The target was the transcription factor Pcc1 from Agaricomycotina.

Target sequence: MSGWHSVTIKVPFASSKHALIAKQVIDVDRELQPQAVKRELSVDGNNLIASFDTLTVRLARLTVNAFLENVDLVVRTIEGFGEDAEKPPVRSQS

Starting antibody Fv, with its heavy (HC) and light (LC) chains each numbered sequentially: VH: QVQLVQSGAEVKKPGASVKVSCKAFGYSFTDSDIHWVRQAPGQGLEWVGWILPLIGFTRYAQKFQGRVTMTRDTSISTAYMELSRLRSDDTAVYYCARSDELIPSGLDSWGQGTMVTVSS VL: DIQMTQSPSSVSASVGDRVTIACQASQYVSDELNWYQQRPGKAPQLLIYKASNLHSGVPSRFSGSGSGTDFTLTINSLQPEDFATYYCQQDYKGRVTFGGGTKLEIK

Backbone model:
Amino acid sequence: MSGWHSVTIKVPFASSKHALIAKQVIDVDRELQPQAVKRELSVDGNNLIASFDTLTVRLARLTVNAFLENVDLVVRTIEGFGEDAEKPPVRSQS
Amino acid sequence: QVQLVQSGAEVKKPGASVKVSCKAFGYSFTDSDIHWVRQAPGQGLEWVGWILPLIGFTRYAQKFQGRVTMTRDTSISTAYMELSRLRSDDTAVYYCARSDELIPSGLDSWGQGTMVTVSS
Amino acid sequence: DIQMTQSPSSVSASVGDRVTIACQASQYVSDELNWYQQRPGKAPQLLIYKASNLHSGVPSRFSGSGSGTDFTLTINSLQPEDFATYYCQQDYKGRVTFGGGTKLEIK
Repeated sequence: MSGWHSVTIKVPFASSKHALIAKQVIDVDRELQPQAVKRELSVDGNNLIASFDTLTVRLARLTVNAFLENVDLVVRTIEGFGEDAEKPPVRSQS
Repeated sequence: QVQLVQSGAEVKKPGASVKVSCKAFGYSFTDSDIHWVRQAPGQGLEWVGWILPLIGFTRYAQKFQGRVTMTRDTSISTAYMELSRLRSDDTAVYYCARSDELIPSGLDSWGQGTMVTVSS
Repeated sequence: DIQMTQSPSSVSASVGDRVTIACQASQYVSDELNWYQQRPGKAPQLLIYKASNLHSGVPSRFSGSGSGTDFTLTINSLQPEDFATYYCQQDYKGRVTFGGGTKLEIK
């Protein structure tokens, strides 16, 4: 993207499972300005990687800040629900 | 061996609701998402939505917004899909399927399907 | 929603033939494109994920290619068990859609 600003953010999670959940949740948000902002999410090990291309530096700051707020929300949600759901089934692994 | 076992066939009248269950075996239920996909007789596959069992987060196809609810009970490793205000064109086989583990890699395990028939 | 267009809708071929099935997305979907085989009366089975990766146990005569909006599934040297319906499916950013299907029939 000629003339665009590029930013890459790497966010470590406690596990690759948590990083993937964050990607899946955050990926569902629609890009409101697709002609001005492009965002790609990927998981590498325990890290969520967010790549942004934006027409302006101000858009980069706004979209990065919104992303980080969403990451914080996901982390808090996992902490609130994930403890009970992470317990292995008692009965069967066979 | 990963296995998804669905509830039995249902016959409903227009305007009613149906709730289909999908019980997971052979893996930790919260490690994968669960998708629901339907197929009307003689027709193609149509995605209904998915749920993340760990946190209960859902996403629905726009066509089903307002009529579908996906839930789960992690204590019994079971996902549910409820479709309301049924119409005759909701007649289909409803599948649950999981997307594997740590990297989205397609729907690699499918339930046997649940036939839902909507007729007057 | 992202529309997925498969072509052809059906194809007649003989055992031993090479068949290519196309799938086109209405919008960019990166490499987030999967292929499924469905035999009559059965649930679909995953063949290829992320455009070109063979799922475990899938014969090497199946291959996939493409990225962005244009994707293909190729079956080299058709076998009798390959006569089925094939679906492409995108899952870019959690918005899943399936193609309309391609029925592969014995000529």

All structures and binding effects described here were predicted by computation, not measured.

The first variant, LC K93H, was predicted to bind more weakly than the starting design. The lysine, in CDR-L3, had rested against target D27 and hydrogen-bonded to the backbone of target R39. Histidine is shorter and mostly uncharged, so it may have been unable to do both, although the variant had no reliable pose to show this.

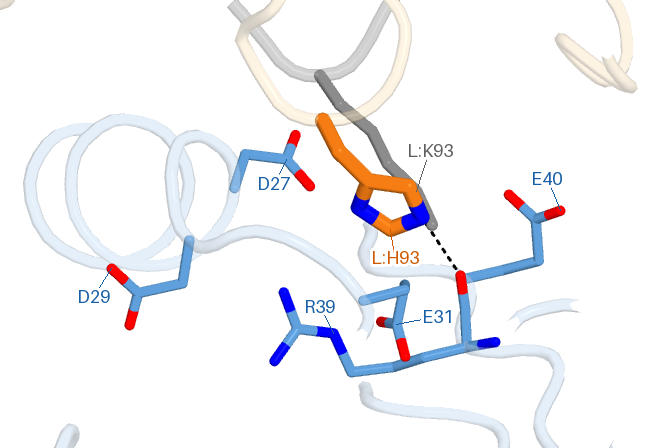
LC K93H near target D27 and R39, with the old side chain in gray, the new one in orange and target residues in blue. The close-ups each come from a single predicted structure, whose polar contacts are dashed; some don't hold up in repeat predictions, and the text doesn't count them.

HC F57Y+E101W left predicted binding about the same and was not kept. In CDR-H2, tyrosine covered target V25 and V28 as phenylalanine had, suggesting that either ring suited this hydrophobic patch. In CDR-H3, the glutamate had only grazed target L20, whereas tryptophan lay against target I21. That new contact brought the pair no net gain.

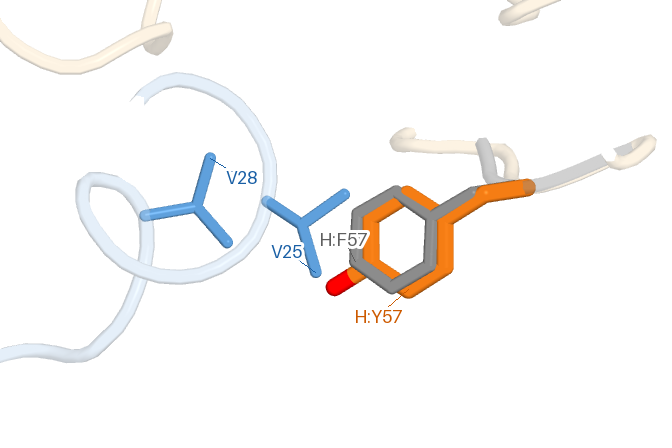
HC F57Y beside target V25 and V28.

With HC D31G+F57I, the antibody was expected to be a weaker binder. Glycine removed the CDR-H1 carboxylate that had formed a salt bridge with target K17, and isoleucine replaced the ring over target V25 and V28. The resulting pose was uncertain, and either substitution could have been responsible.

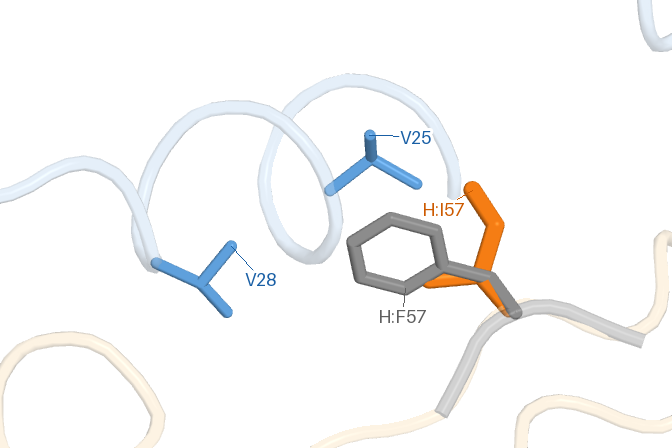
HC F57I laid onto the earlier design's pose, with target V25 and V28.

HC I103S, in CDR-H3, was predicted to bind more weakly. The isoleucine had merely brushed target L20, and the serine variant could not be placed with confidence, so the contacts did not explain the loss. The larger side chain may have helped shape the loop.

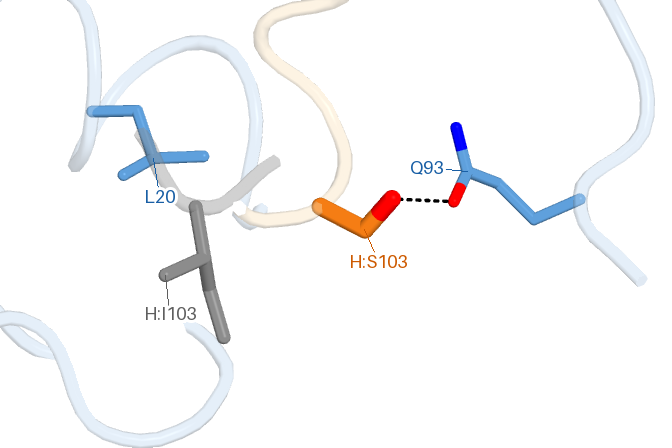
HC I103S with target L20 and Q93.

LC Y92R was expected to make a weaker binder. This CDR-L3 tyrosine had hydrogen-bonded to target E40. Arginine could in principle pair with that glutamate, but no dependable pose emerged, and the starting design remained the running best.

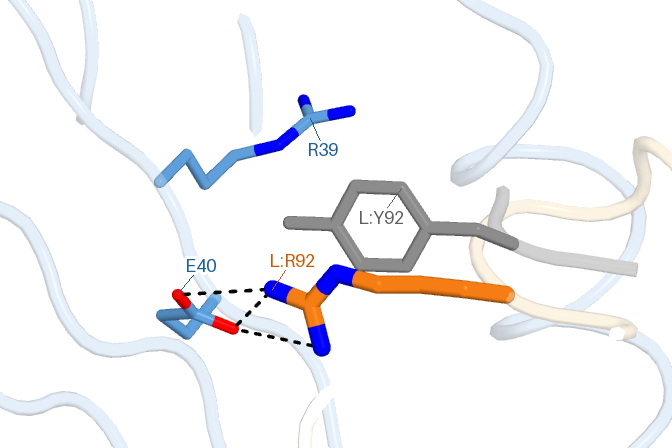
LC Y92R near target R39 and E40.

The variant carrying HC L54H was predicted to bind more weakly. From CDR-H2, the leucine had packed against target I21 and G82, both in helices. The more polar histidine was perhaps a poor match for that nonpolar surface, though its placement was unresolved.

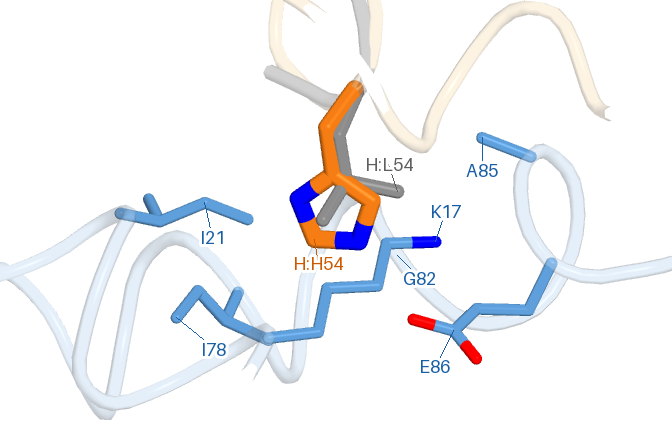
HC L54H overlaid on the earlier design's pose, near target K17, I21, G82 and E86.

Next door, HC I55V gave what was expected to be a weaker binder. The isoleucine had reached target T77 and I78 on a helix. No trustworthy pose was available for valine, but being one carbon shorter, it may have filled that space less well.

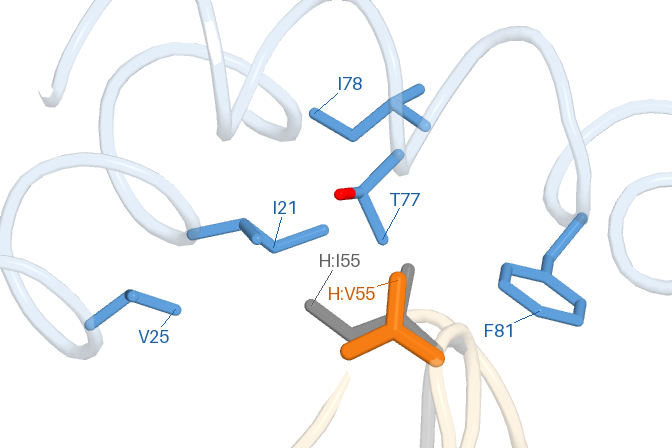
HC I55V superimposed on the earlier design's pose, with target I21, T77 and I78.

HC D33Q, in CDR-H1, was predicted to bind more tightly. The aspartate had made a hydrogen bond to target Q24, and glutamine both bonded to that residue and packed against it. The longer, neutral side chain probably added surface contact while still satisfying the target's amide. This variant became the running best, so later ones carried HC Q33.

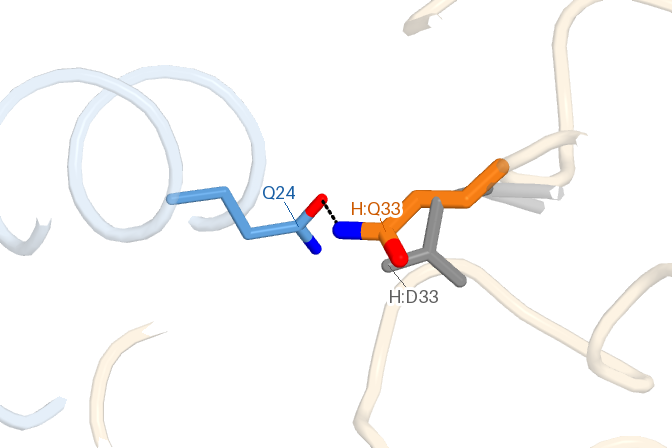
HC D33Q beside target Q24.

Adding HC F57K+L102F produced a variant expected to be a far weaker binder. Lysine put a charge where phenylalanine had covered target V25 and V28, while a bulky ring replaced a CDR-H3 leucine that only skimmed target L20 in the running best. A charge facing the valines was a plausible cause, but the pose was unreliable and the two effects could not be separated.

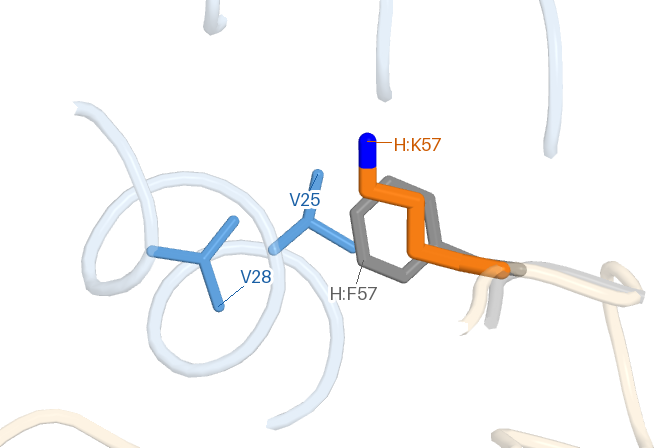
HC F57K with target V25 and V28.

With HC L54Y, the antibody was predicted to bind more tightly, and the substitution was carried forward. Tyrosine retained the leucine's contacts with target I21 and G82, extended to target K17, H18 and E86, and hydrogen-bonded to H18. The pose shifted, and HC L52 gained packing against target I21. Given the earlier result with histidine, a ring alone seemed insufficient. Tyrosine's larger, more hydrophobic ring likely preserved the nonpolar contact while its hydroxyl reached polar neighbors.

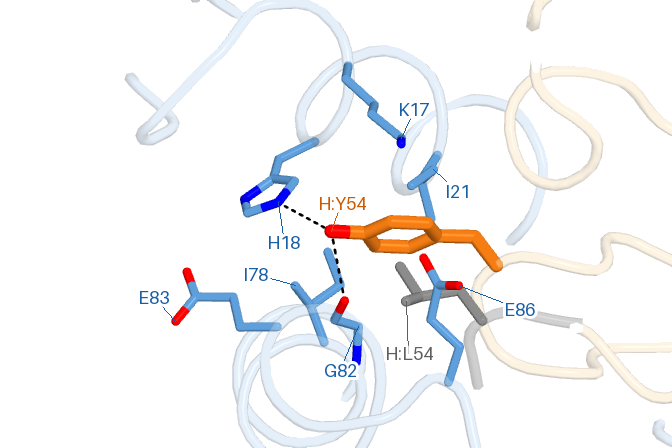
HC L54Y among target K17, H18, I21, G82 and E86.

HC D31K was expected to be a weaker binder than this new running best. The aspartate's salt bridge with target K17 disappeared, and lysine found no consistent partner on the target. Reversing the charge presumably exchanged an attraction for a repulsion between two lysines.

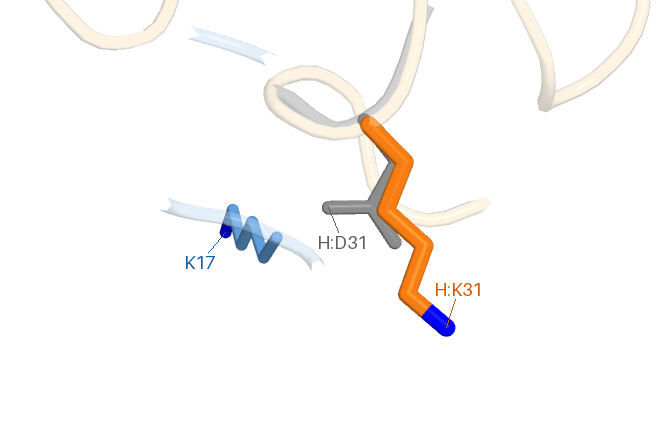
HC D31K near target K17.

HC F57L was predicted to bind more weakly. Phenylalanine had spanned target V25 and V28, whereas leucine reached only V25. The pose also moved, and HC I55 lost its contact with target I78. Because this substitution came alone, it gave the clearest sign that the position needed the breadth of a ring as well as hydrophobicity.

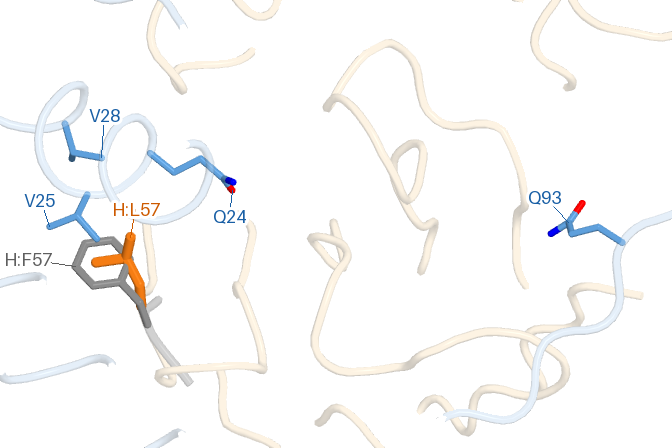
HC F57L beside target Q24, V25 and V28.

The double substitution HC W50I+F57N was expected to yield a much weaker binder. It removed two CDR-H2 rings that had converged on target V28, with the phenylalanine also covering V25. The variant had no well-defined pose. Losing so much aromatic surface from one patch was a likely explanation, though each substitution's share was unknown.

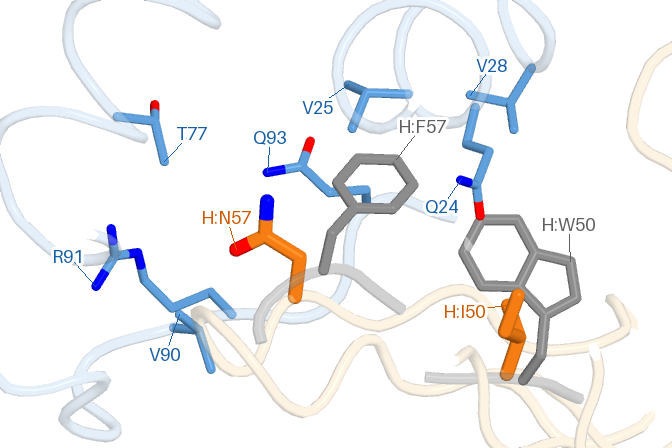
HC W50I+F57N laid onto the earlier design's pose, with target Q24, V25 and V28.

LC R95Y, in CDR-L3, was predicted to bind about as tightly as the running best. The arginine had sat close to the like charge of target R30, and tyrosine instead packed against target V28 and R30. The exchange looked chemically favorable, so the contacts did not account for the lack of gain. The arginine stayed.

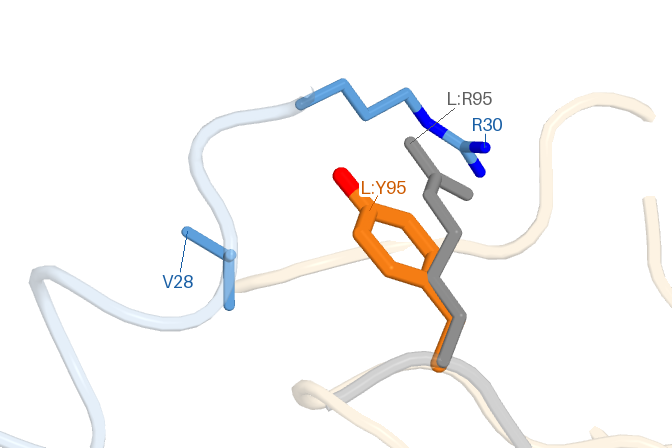
LC R95Y with target V28 and R30.

LC Y92R, now tried alongside HC Q33 and Y54, left expected binding essentially unchanged and was not retained. A salt bridge with target E40 replaced the tyrosine's hydrogen bond, apparently an even trade. The same substitution had weakened predicted binding in the starting design, suggesting that its effect depended on the rest of the interface.

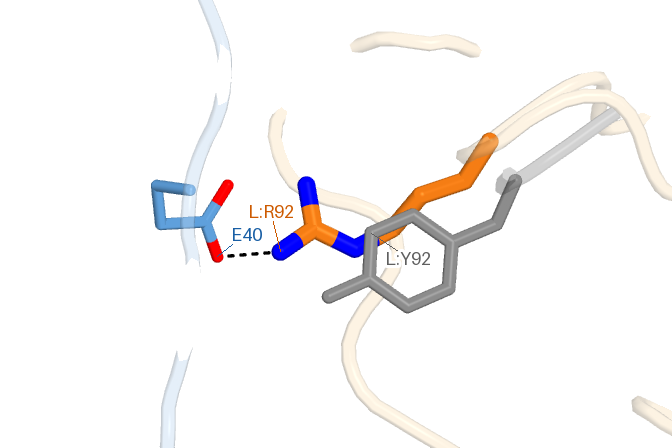
LC Y92R beside target E40.

HC L52I+E101I was predicted to bind more tightly and became the running best. At HC position 52, leucine had contacted target I21 and Q24, and isoleucine kept only I21. At HC position 101, a glutamate with no stable target contact gave way to an isoleucine lying against both I21 and Q24. Elsewhere, the backbone of HC T30 gained a hydrogen bond to target K17, while HC Q33 stopped packing against Q24. Replacing an unpaired charge with hydrophobic contact may have helped, but neither substitution was tested alone.

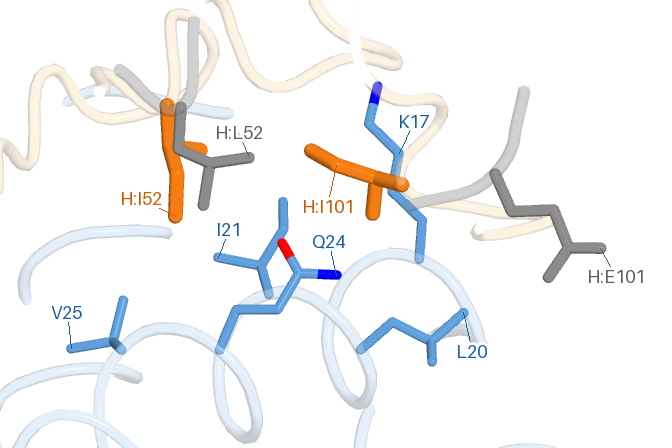
HC L52I+E101I near target K17, I21 and Q24.

The best design overall therefore carried HC D33Q+L52I+L54Y+E101I. It was expected to be a far stronger binder than the starting design, with moderate confidence in its modelled interface.

Final sequence: VH: QVQLVQSGAEVKKPGASVKVSCKAFGYSFTDSQIHWVRQAPGQGLEWVGWIIPYIGFTRYAQKFQGRVTMTRDTSISTAYMELSRLRSDDTAVYYCARSDILIPSGLDSWGQGTMVTVSS VL: DIQMTQSPSSVSASVGDRVTIACQASQYVSDELNWYQQRPGKAPQLLIYKASNLHSGVPSRFSGSGSGTDFTLTINSLQPEDFATYYCQQDYKGRVTFGGGTKLEIK

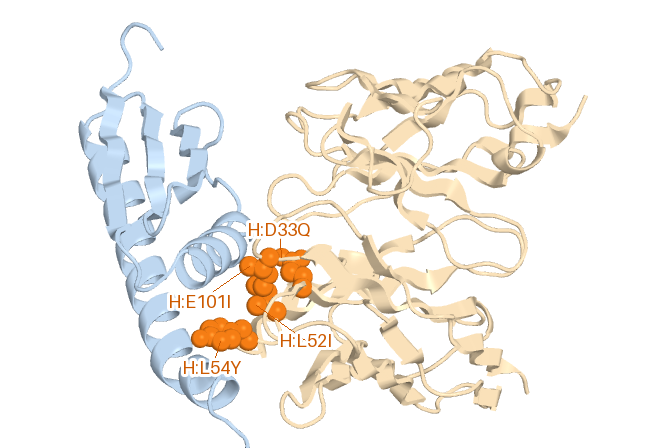
The whole final complex, with the target in pale blue, the binder in pale orange and side chains that differ from the start as orange spheres.

Taken together, the predictions favored a binder that covered the helical surface around target I21, V25 and V28 with hydrophobic side chains, mostly from CDR-H2. That meant an aromatic ring at HC 57 across both valines, with HC W50 and R59 also against V28, and isoleucine at HC 55 reaching target I21, T77 and I78. Tyrosine was preferred at HC 54, where it bridged from target I21 to G82 and, in the final model, hydrogen-bonded to target H18 and E86. Isoleucines at HC 52 and 101 were favored as a pair around target I21.

Around this core, the predictions favored matched polar partners: aspartate at HC 31 for target K17, glutamine at HC 33 for target Q24, and lysine at LC 93 for target D27 and the R39 backbone. They argued against a positive charge at HC 31, histidine at HC 54 or LC 93, loss of the ring at HC 57, and smaller side chains at HC 55 or 103, even though the latter made little direct contact with the target.